# Reading a nanobody interface with acylphosphatase

The target is acylphosphatase from *Paucilactobacillus nenjiangensis*: MESIKITVTGRVQHVGFRWSVASLAQRLNIKGFVKNLPNGDVYIEAEGPTSMIAEFTKRVQNGPTPLASVEYVDVVNQPLQSFIDFQIR

The starting nanobody is: QVQLVESGGGLVQAGGSLRLSCAASGRTSSIDVMGWFRQAPGKERESVAAILILSGSTHYADSVKGRFTISRDNSKNTVYLQMNSLKPEDTAVYYCAAVAVVDSETGETYYYWGQGTQVTVSS

This is the structural model for those sequences.
């Protein structure tokens, strides 16, 4: 089990990014949340098995929807948060 | 492919209620998220409410929390938006939207959009 914080920079708001992230998280059994930040970035906390977290991060970096353009992804480890579901905030 | 058909929009007095419906057809088993966006004149399209199909978890924009409820028909691929205590600020075109997985290997997703239904709330 691993928990990470992800900040995504690029053309990632108003292009359906949060709903696509939630779709991916459900498929990979990732818990946590996704939200828009006031500066135009998208912020994610993701918790799950280490292999699923690695796959999740890879797909987020590649842009889970064709309309998004991911320029930069910052990933920071964090202690387990014990999220019980994945939320769009 | 997924097709989305909305209904239920209209003109209502402030404080009133409307119920929007969105029926999905086509490859509906690939749908992971369904819900509603809206776009008011001169504003960007914004997420209003969503339901995650597998978990049943719901999300609401802060501006509609406590007034709007998203729900789903278990036997049909239909989602509903119950809109109570409507305000003039809720006036917008409401779009049903769905996110579906189109490539199981990459996890690539696409948005599908309905045609939109007008909701007008008069003061």
């Amino acid at each position: 089990m691993e928990s990470i914080k992800i900040t995504v920079t690029g053309r990632v708001q108003h292009v359906g990014f949060r709903w696509s992230v939630a779709s991916l998280a459900q498929r990979l059994n990732i818990k946590g949340f996704v939200k828009n930040l006031p500066n135009g970035d998208v912020y994610i906390e993701a918790e799950g098995p280490t292999s699923m977290i690695a796959e999740f991060t890879k797909r987020v970096q590649n842009g889970p929807t064709p309309l998004a353009s991911v320029e930069y992804v910052d990933v920071v480890n964090q202690p387990l948060q014990s999220f019980i579901d994945f939320q769009i905030r | 492919q997924v097709q989305l058909v909305e209904s239920g929009g209209g003109l209502v007095q402030a404080g009133g209620s409307l119920r929007l419906s969105c029926a999905a057809s086509g490859r509906t088993s690939s749908i992971d998220v369904m819900g509603w966006f809206r776009q008011a004149p001169g504003k960007e399209r914004e997420s209003v409410a969503a339901i995650l199909i597998l978990s049943g978890s719901t999300h609401y924009a802060d501006s509609v929390k406590g007034r709007f409820t998203i729900s789903r028909d278990n036997s049909k691929n239909t989602v509903y938006l119950q809109m109570n205590s409507l305000k003039p600020e809720d006036t917008a075109v409401y779009y049903c939207a769905a996110v579906a997985v189109v490539d199981s290997e990459t996890g690539e997703t696409y948005y599908y959009w309905g045609q939109g239904t007008q909701v007008t709330v008069s003061s």

The site combines a helical face of the target, including Trp19, Ser23, Gln26 and Arg27, with nearby Arg59 and loops bearing His14, Pro64 and Ile88. Numbering is sequential along each chain, without an antibody scheme. All structures and outcomes here come from computation, and none has been measured. Each mutant is built on and compared with the incumbent, the best design so far.

## CDR2, CDR1 and the helical face

L52F/L54I/Y110E reduces predicted binding. The binder's Leu52 lies against target Ala22, Gln26 and Ile88, while Leu54 packs and makes a backbone hydrogen bond with Gln26. Phe52 trades Gln26 for Trp19, Ile54 loses steady contact, and position 110 has none in either form. The pose shifts, suggesting a poorer CDR2 fit, though no mutation is isolated.

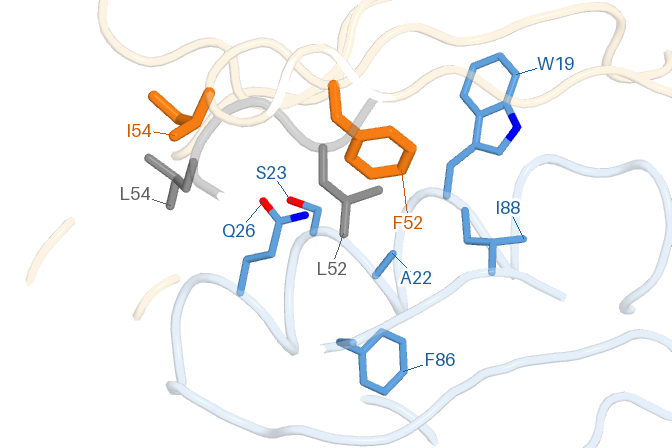
L52F and L54I near target Ala22, Gln26 and Ile88, with old side chains gray, new ones orange and target residues blue. These views use one predicted model apiece and draw its polar contacts as dashes; a bond that most other predictions lack is treated as absent in the text.

L52R/L54D also scores below the incumbent. Both new side chains hydrogen-bond to target Gln26, and Arg52 reaches the backbone of target Phe86, but the leucines' packing disappears and the pose shifts. Polar bonds apparently fail to repay the lost nonpolar contact.

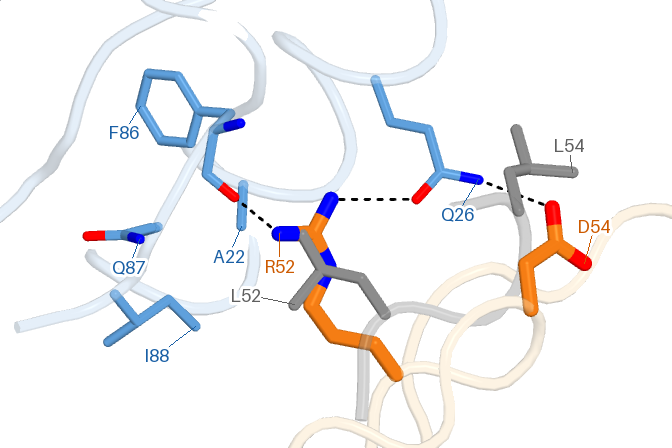
L52R and L54D near target Gln26, Phe86 and Ile88.

With L54R, predicted binding is essentially unchanged. Arginine keeps the packing and backbone bond with target Gln26, despite bringing a like charge near target Arg27. Leucine itself seems dispensable here.

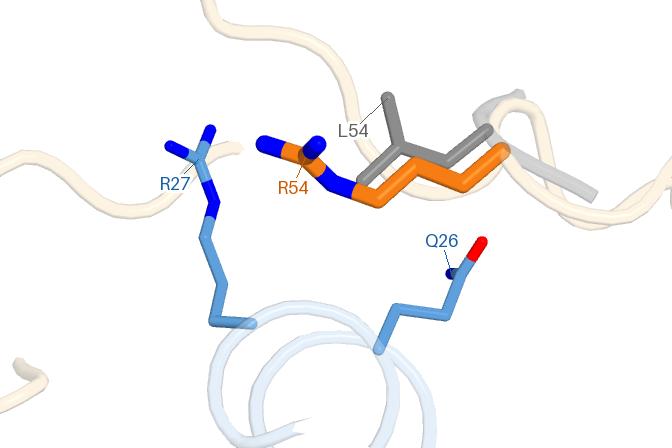
L54R beside target Gln26 and Arg27.

D32W is predicted to impair binding. In CDR1, Asp32 hydrogen-bonds to target Ser23, makes a backbone bond with Gln26 and forms a salt bridge with Arg27. Tryptophan is bulky and uncharged, so it probably suits this polar spot badly, although the mutant yields no reliable pose to inspect.

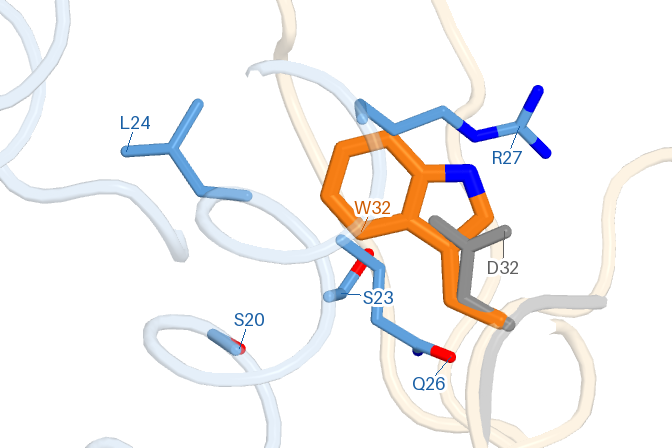
D32W, superimposed on the incumbent's pose, near target Ser23, Gln26 and Arg27.

## CDR3 and the flanking loops

T109S/Y111A scores level with the incumbent. Ser109 keeps threonine's bonds to the backbone of target Pro64, loses the one to Ser20 and gains one to Thr65. Ala111 gives up tyrosine's contacts with target Gly16 and Trp19. Either those contacts contribute little, or the changes offset one another.

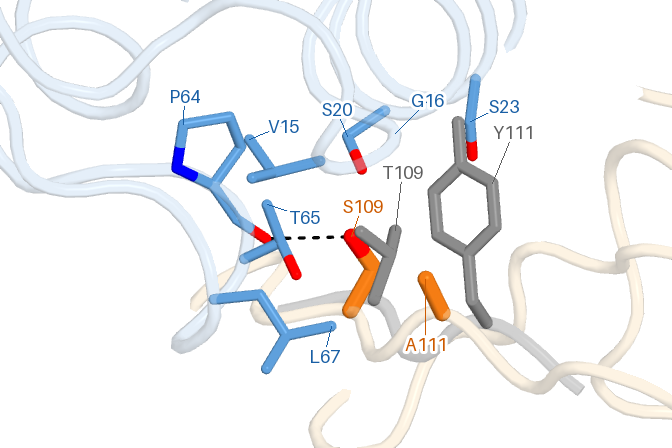
T109S and Y111A near target Gly16, Ser20, Pro64 and Thr65.

S104D leaves predicted affinity about where it was. Serine only grazes target Arg59, and aspartate only grazes Arg27 and Arg59. An opposite charge nearby seems to offer little without a salt bridge.

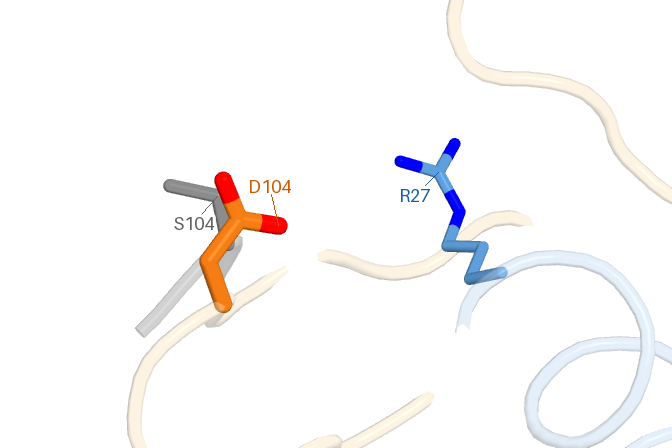
S104D near target Arg27.

Predicted affinity decreases with S55D/G107L/Y111R. Asp55 gains a hydrogen bond to target Gln26, and Leu107 packs against Leu24, Arg27, Leu28 and Arg59, where glycine made scant contact. Arg111 exchanges tyrosine's contact with target Trp19 for Val15. Meanwhile, binder residues 32 and 54 lose their backbone bonds to Gln26, and binder Ser47 loses its bond to Trp19. These losses may outweigh the gains, but cannot be assigned to one mutation.

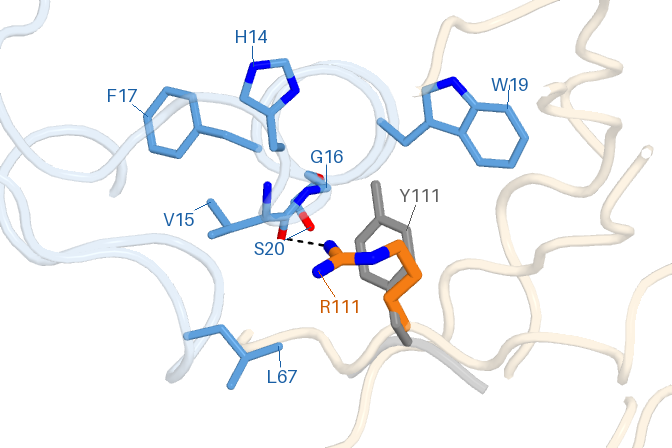
Y111R near target Val15, Gly16 and Trp19.

## Around target Gln26 and Arg27

S30Y/D32Q/Y110W scores far below the incumbent. Originally, Ser30 just brushes target Arg27 and Tyr110 has no stable contact, whereas Asp32 supplies the salt bridge. Removing that charge is a plausible cause, but the mutant's placement is uncertain and the added aromatics could contribute.

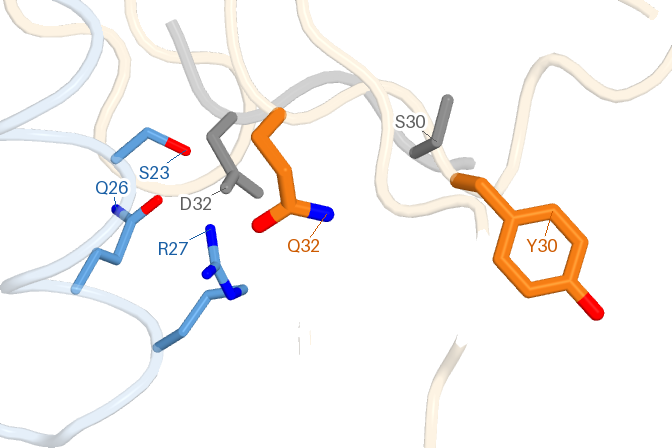
D32Q and S30Y near target Ser23, Gln26 and Arg27.

I53L makes no appreciable difference to predicted binding. Both isomers make only glancing contact with target Gln26, so moving the side-chain branch probably changes little at the interface.

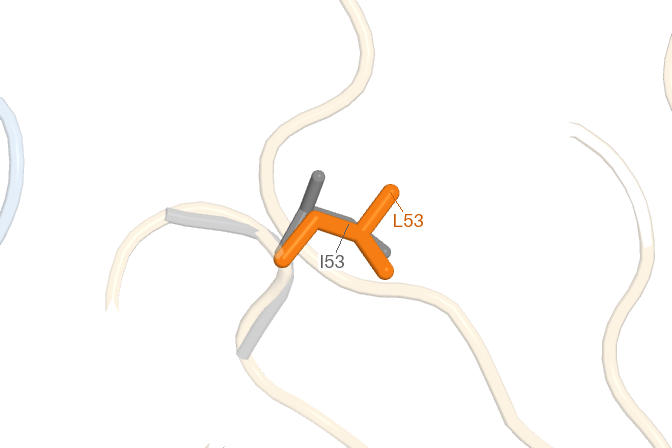
I53L, with no target residue close enough to be drawn.

Under D32N/L52R/G107N, predicted binding is sharply reduced, and no dependable pose emerges. Asparagine preserves the size of Asp32 but cannot form its salt bridge with target Arg27. This fits a need for negative charge, although replacing the well-packed Leu52 and the flexible Gly107 confounds the inference.

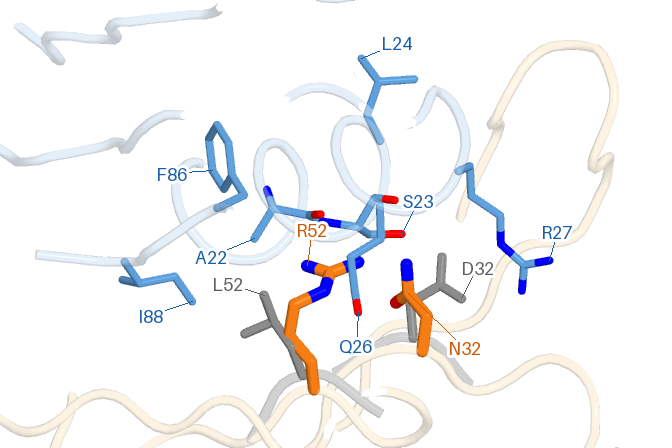
L52R and D32N, superimposed on the incumbent's pose, near target Ala22, Ser23, Arg27 and Ile88.

L52P lowers predicted affinity. Proline retains contact with target Ile88 but loses leucine's contacts with Ala22 and Gln26. Together with the phenylalanine and arginine mutants, this suggests that leucine has the reach and shape to span the target's helix and loop. The starting design remains the incumbent.

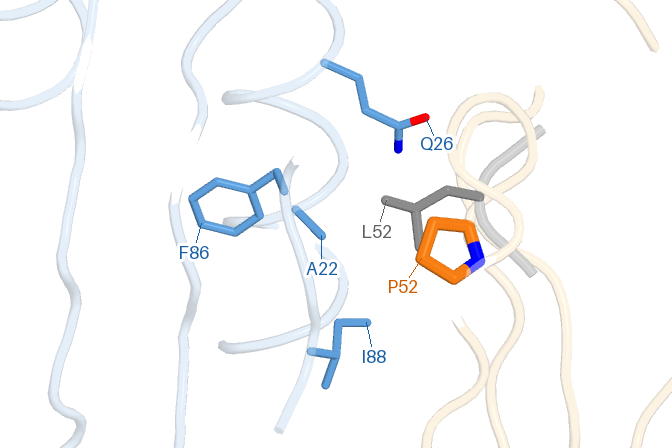
L52P near target Ala22, Gln26 and Ile88.

## CDR3 along the helical face

T109L/Y110E is predicted to improve binding. Thr109 hydrogen-bonds to target Ser20 and the Pro64 backbone; leucine instead packs against Ser20, Ser23 and Leu24. Position 110 still has no steady partner. Added nonpolar contact at 109 is the likelier explanation, although the mutations are not separated. Both are carried forward in the new incumbent.

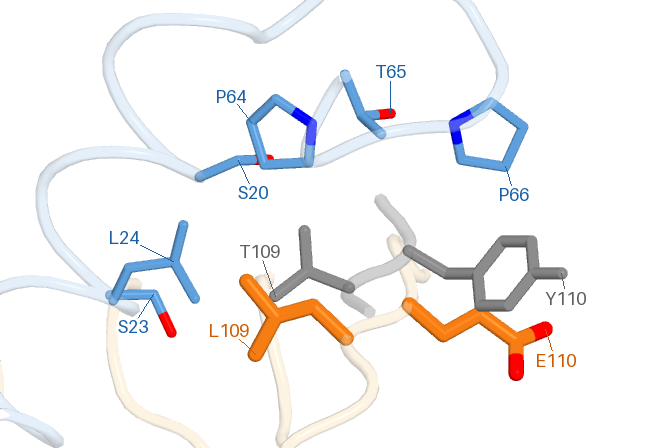
T109L and Y110E near target Ser20, Ser23, Leu24 and Pro64.

V33I/V99T/Y111N scores below this incumbent. Ile33 adds target Ala22 to valine's contacts with Trp19 and Ser23, while binder Leu52 loses Ala22 and Ile88. Thr99 loosens the contact with target Trp19. Asn111 gives up tyrosine's packing, keeps its bond to the target Gly16 backbone and adds one to Ser20. The larger Ile33 may displace Leu52, but it is not tested alone.

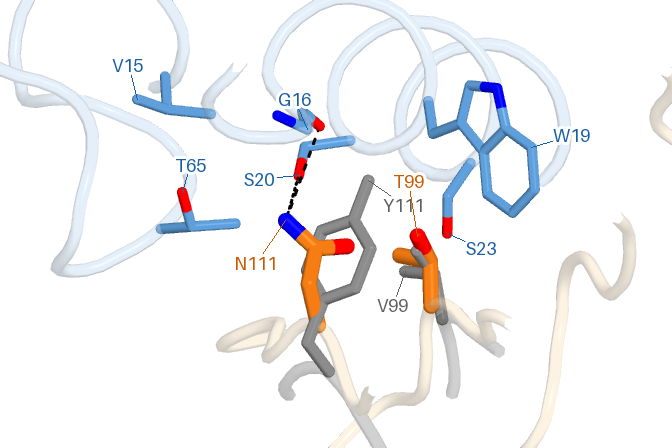
Y111N and V99T near target Gly16, Trp19 and Ser20.

With G107L alone, predicted affinity increases. Leucine keeps glycine's backbone bond to target Arg59 and adds packing against Arg27, Leu28 and Arg59. Arginine's hydrocarbon stem can form part of a nonpolar surface, which probably explains the fit. The earlier decline with S55D/G107L/Y111R thus likely reflects the accompanying mutations or the different background. This mutant becomes the incumbent.

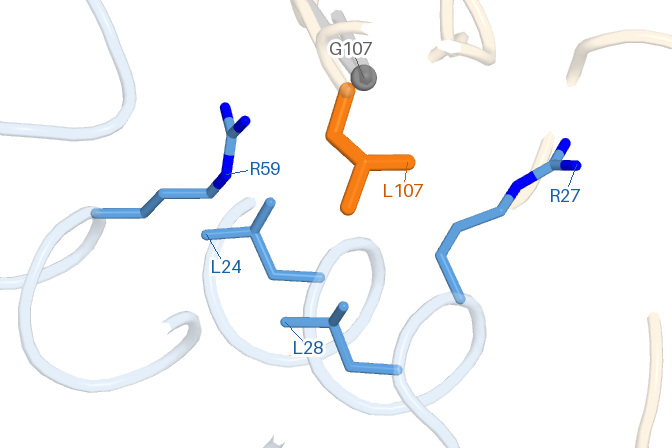
G107L near target Leu24, Arg27, Leu28 and Arg59.

## Target Gln26, Trp19 and Ser20

Predicted binding is unchanged by L54G, and the incumbent stays. Leucine's packing on target Gln26 gives way to a backbone hydrogen bond with the same residue. As with L54R, the main chain seems able to serve without the leucine side chain.

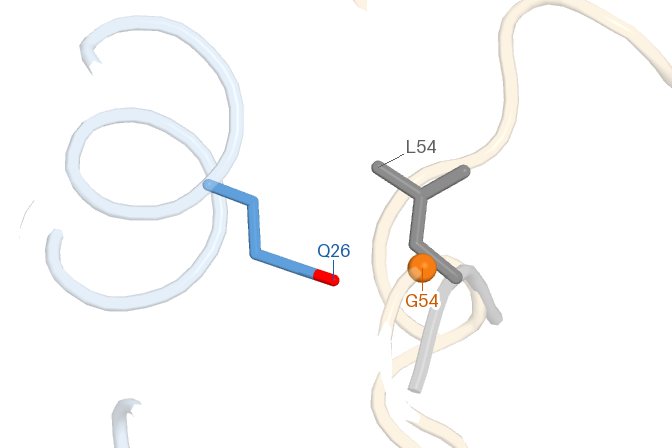
L54G beside target Gln26.

L54G/V99T/Y111N scores above the incumbent. Gly54 again bonds to target Gln26 through the backbone. Thr99, similar in shape to valine but more polar, keeps contact with Trp19 and adds Ser20. Asn111 surrenders tyrosine's contacts with Gly16 and Trp19 and only skims the target. The contacts do not clearly explain the gain. V99T/Y111N fares differently here than alongside V33I and without Leu107, so context appears to matter. All three mutations pass into the new incumbent.

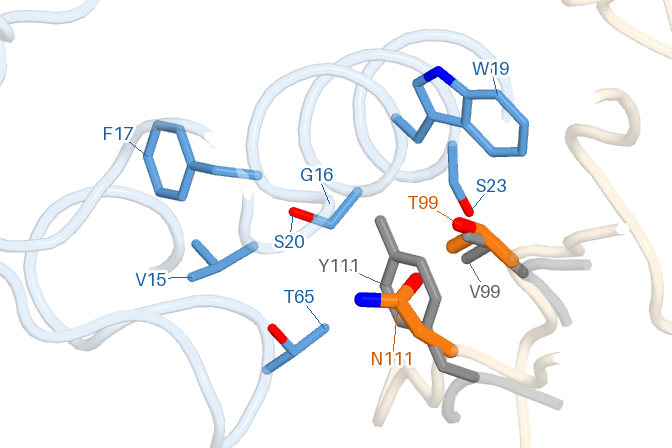
Y111N and V99T near target Val15, Gly16, Trp19 and Ser20.

L109Y greatly reduces predicted binding. Leucine rests on target Ser20, whereas tyrosine reaches Leu24 and Arg59 and hydrogen-bonds to Arg27. Binder Asp32 and Gly54 both lose their backbone bonds to target Gln26. The ring is probably too large, gaining local contacts at the expense of the wider fit.

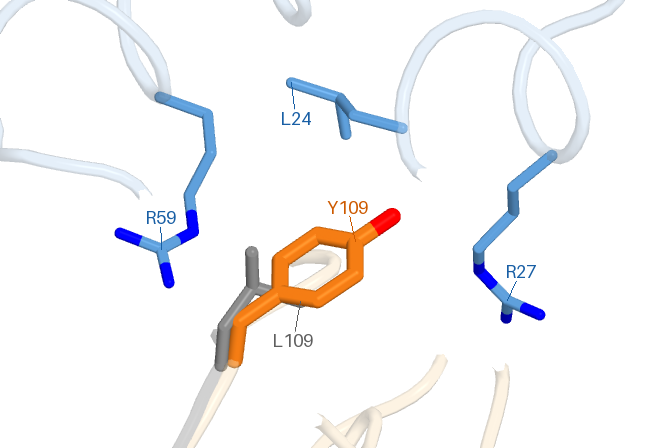
L109Y near target Leu24, Arg27 and Arg59, with the incumbent superimposed on the mutant's pose.

## The assembled interface

The best design carries L54G/V99T/G107L/T109L/Y110E/Y111N. It scores far above the starting nanobody, and its interface is predicted with confidence.

Its sequence is: QVQLVESGGGLVQAGGSLRLSCAASGRTSSIDVMGWFRQAPGKERESVAAILIGSGSTHYADSVKGRFTISRDNSKNTVYLQMNSLKPEDTAVYYCAATAVVDSETLELENYWGQGTQVTVSS

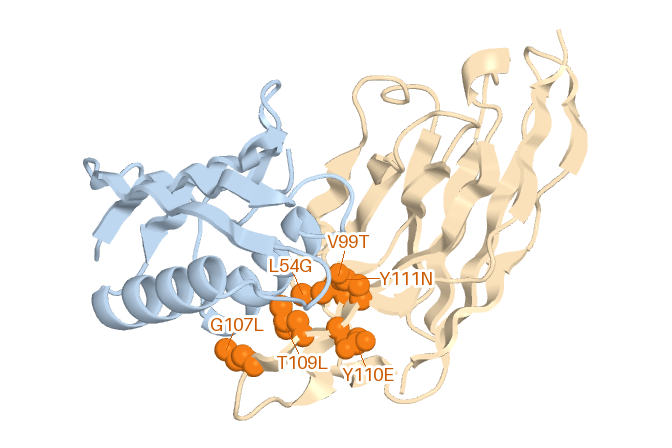
The final complex, with the target pale blue, the binder pale orange and side chains that differ from the start as orange spheres.

The predictions favor a binder that surrounds target Trp19 with Val33, Phe37, Ala50, Ala97 and a compact residue at 99, while Ser47 hydrogen-bonds to it. They favor aspartate at binder position 32, facing target Ser23 and Arg27, and leucine at 52, spanning target Ala22, Gln26 and Ile88. Binder His59 also holds Ile88, though it is never varied.

In CDR3, they favor leucine at 107, against target Leu24, Leu28 and the arginine stems, and probably a medium-sized aliphatic side chain at 109, over target Ser20. Binder position 54 accepts leucine, arginine or glycine, each capable of the backbone bond to target Gln26, and 111 does not require an aromatic ring.

The predictions argue against removing the charge at 32, replacing Leu52 with proline, phenylalanine or arginine, and placing tyrosine at 109. They also discourage new hydrogen bonds that come at the cost of established contacts along the target's helix.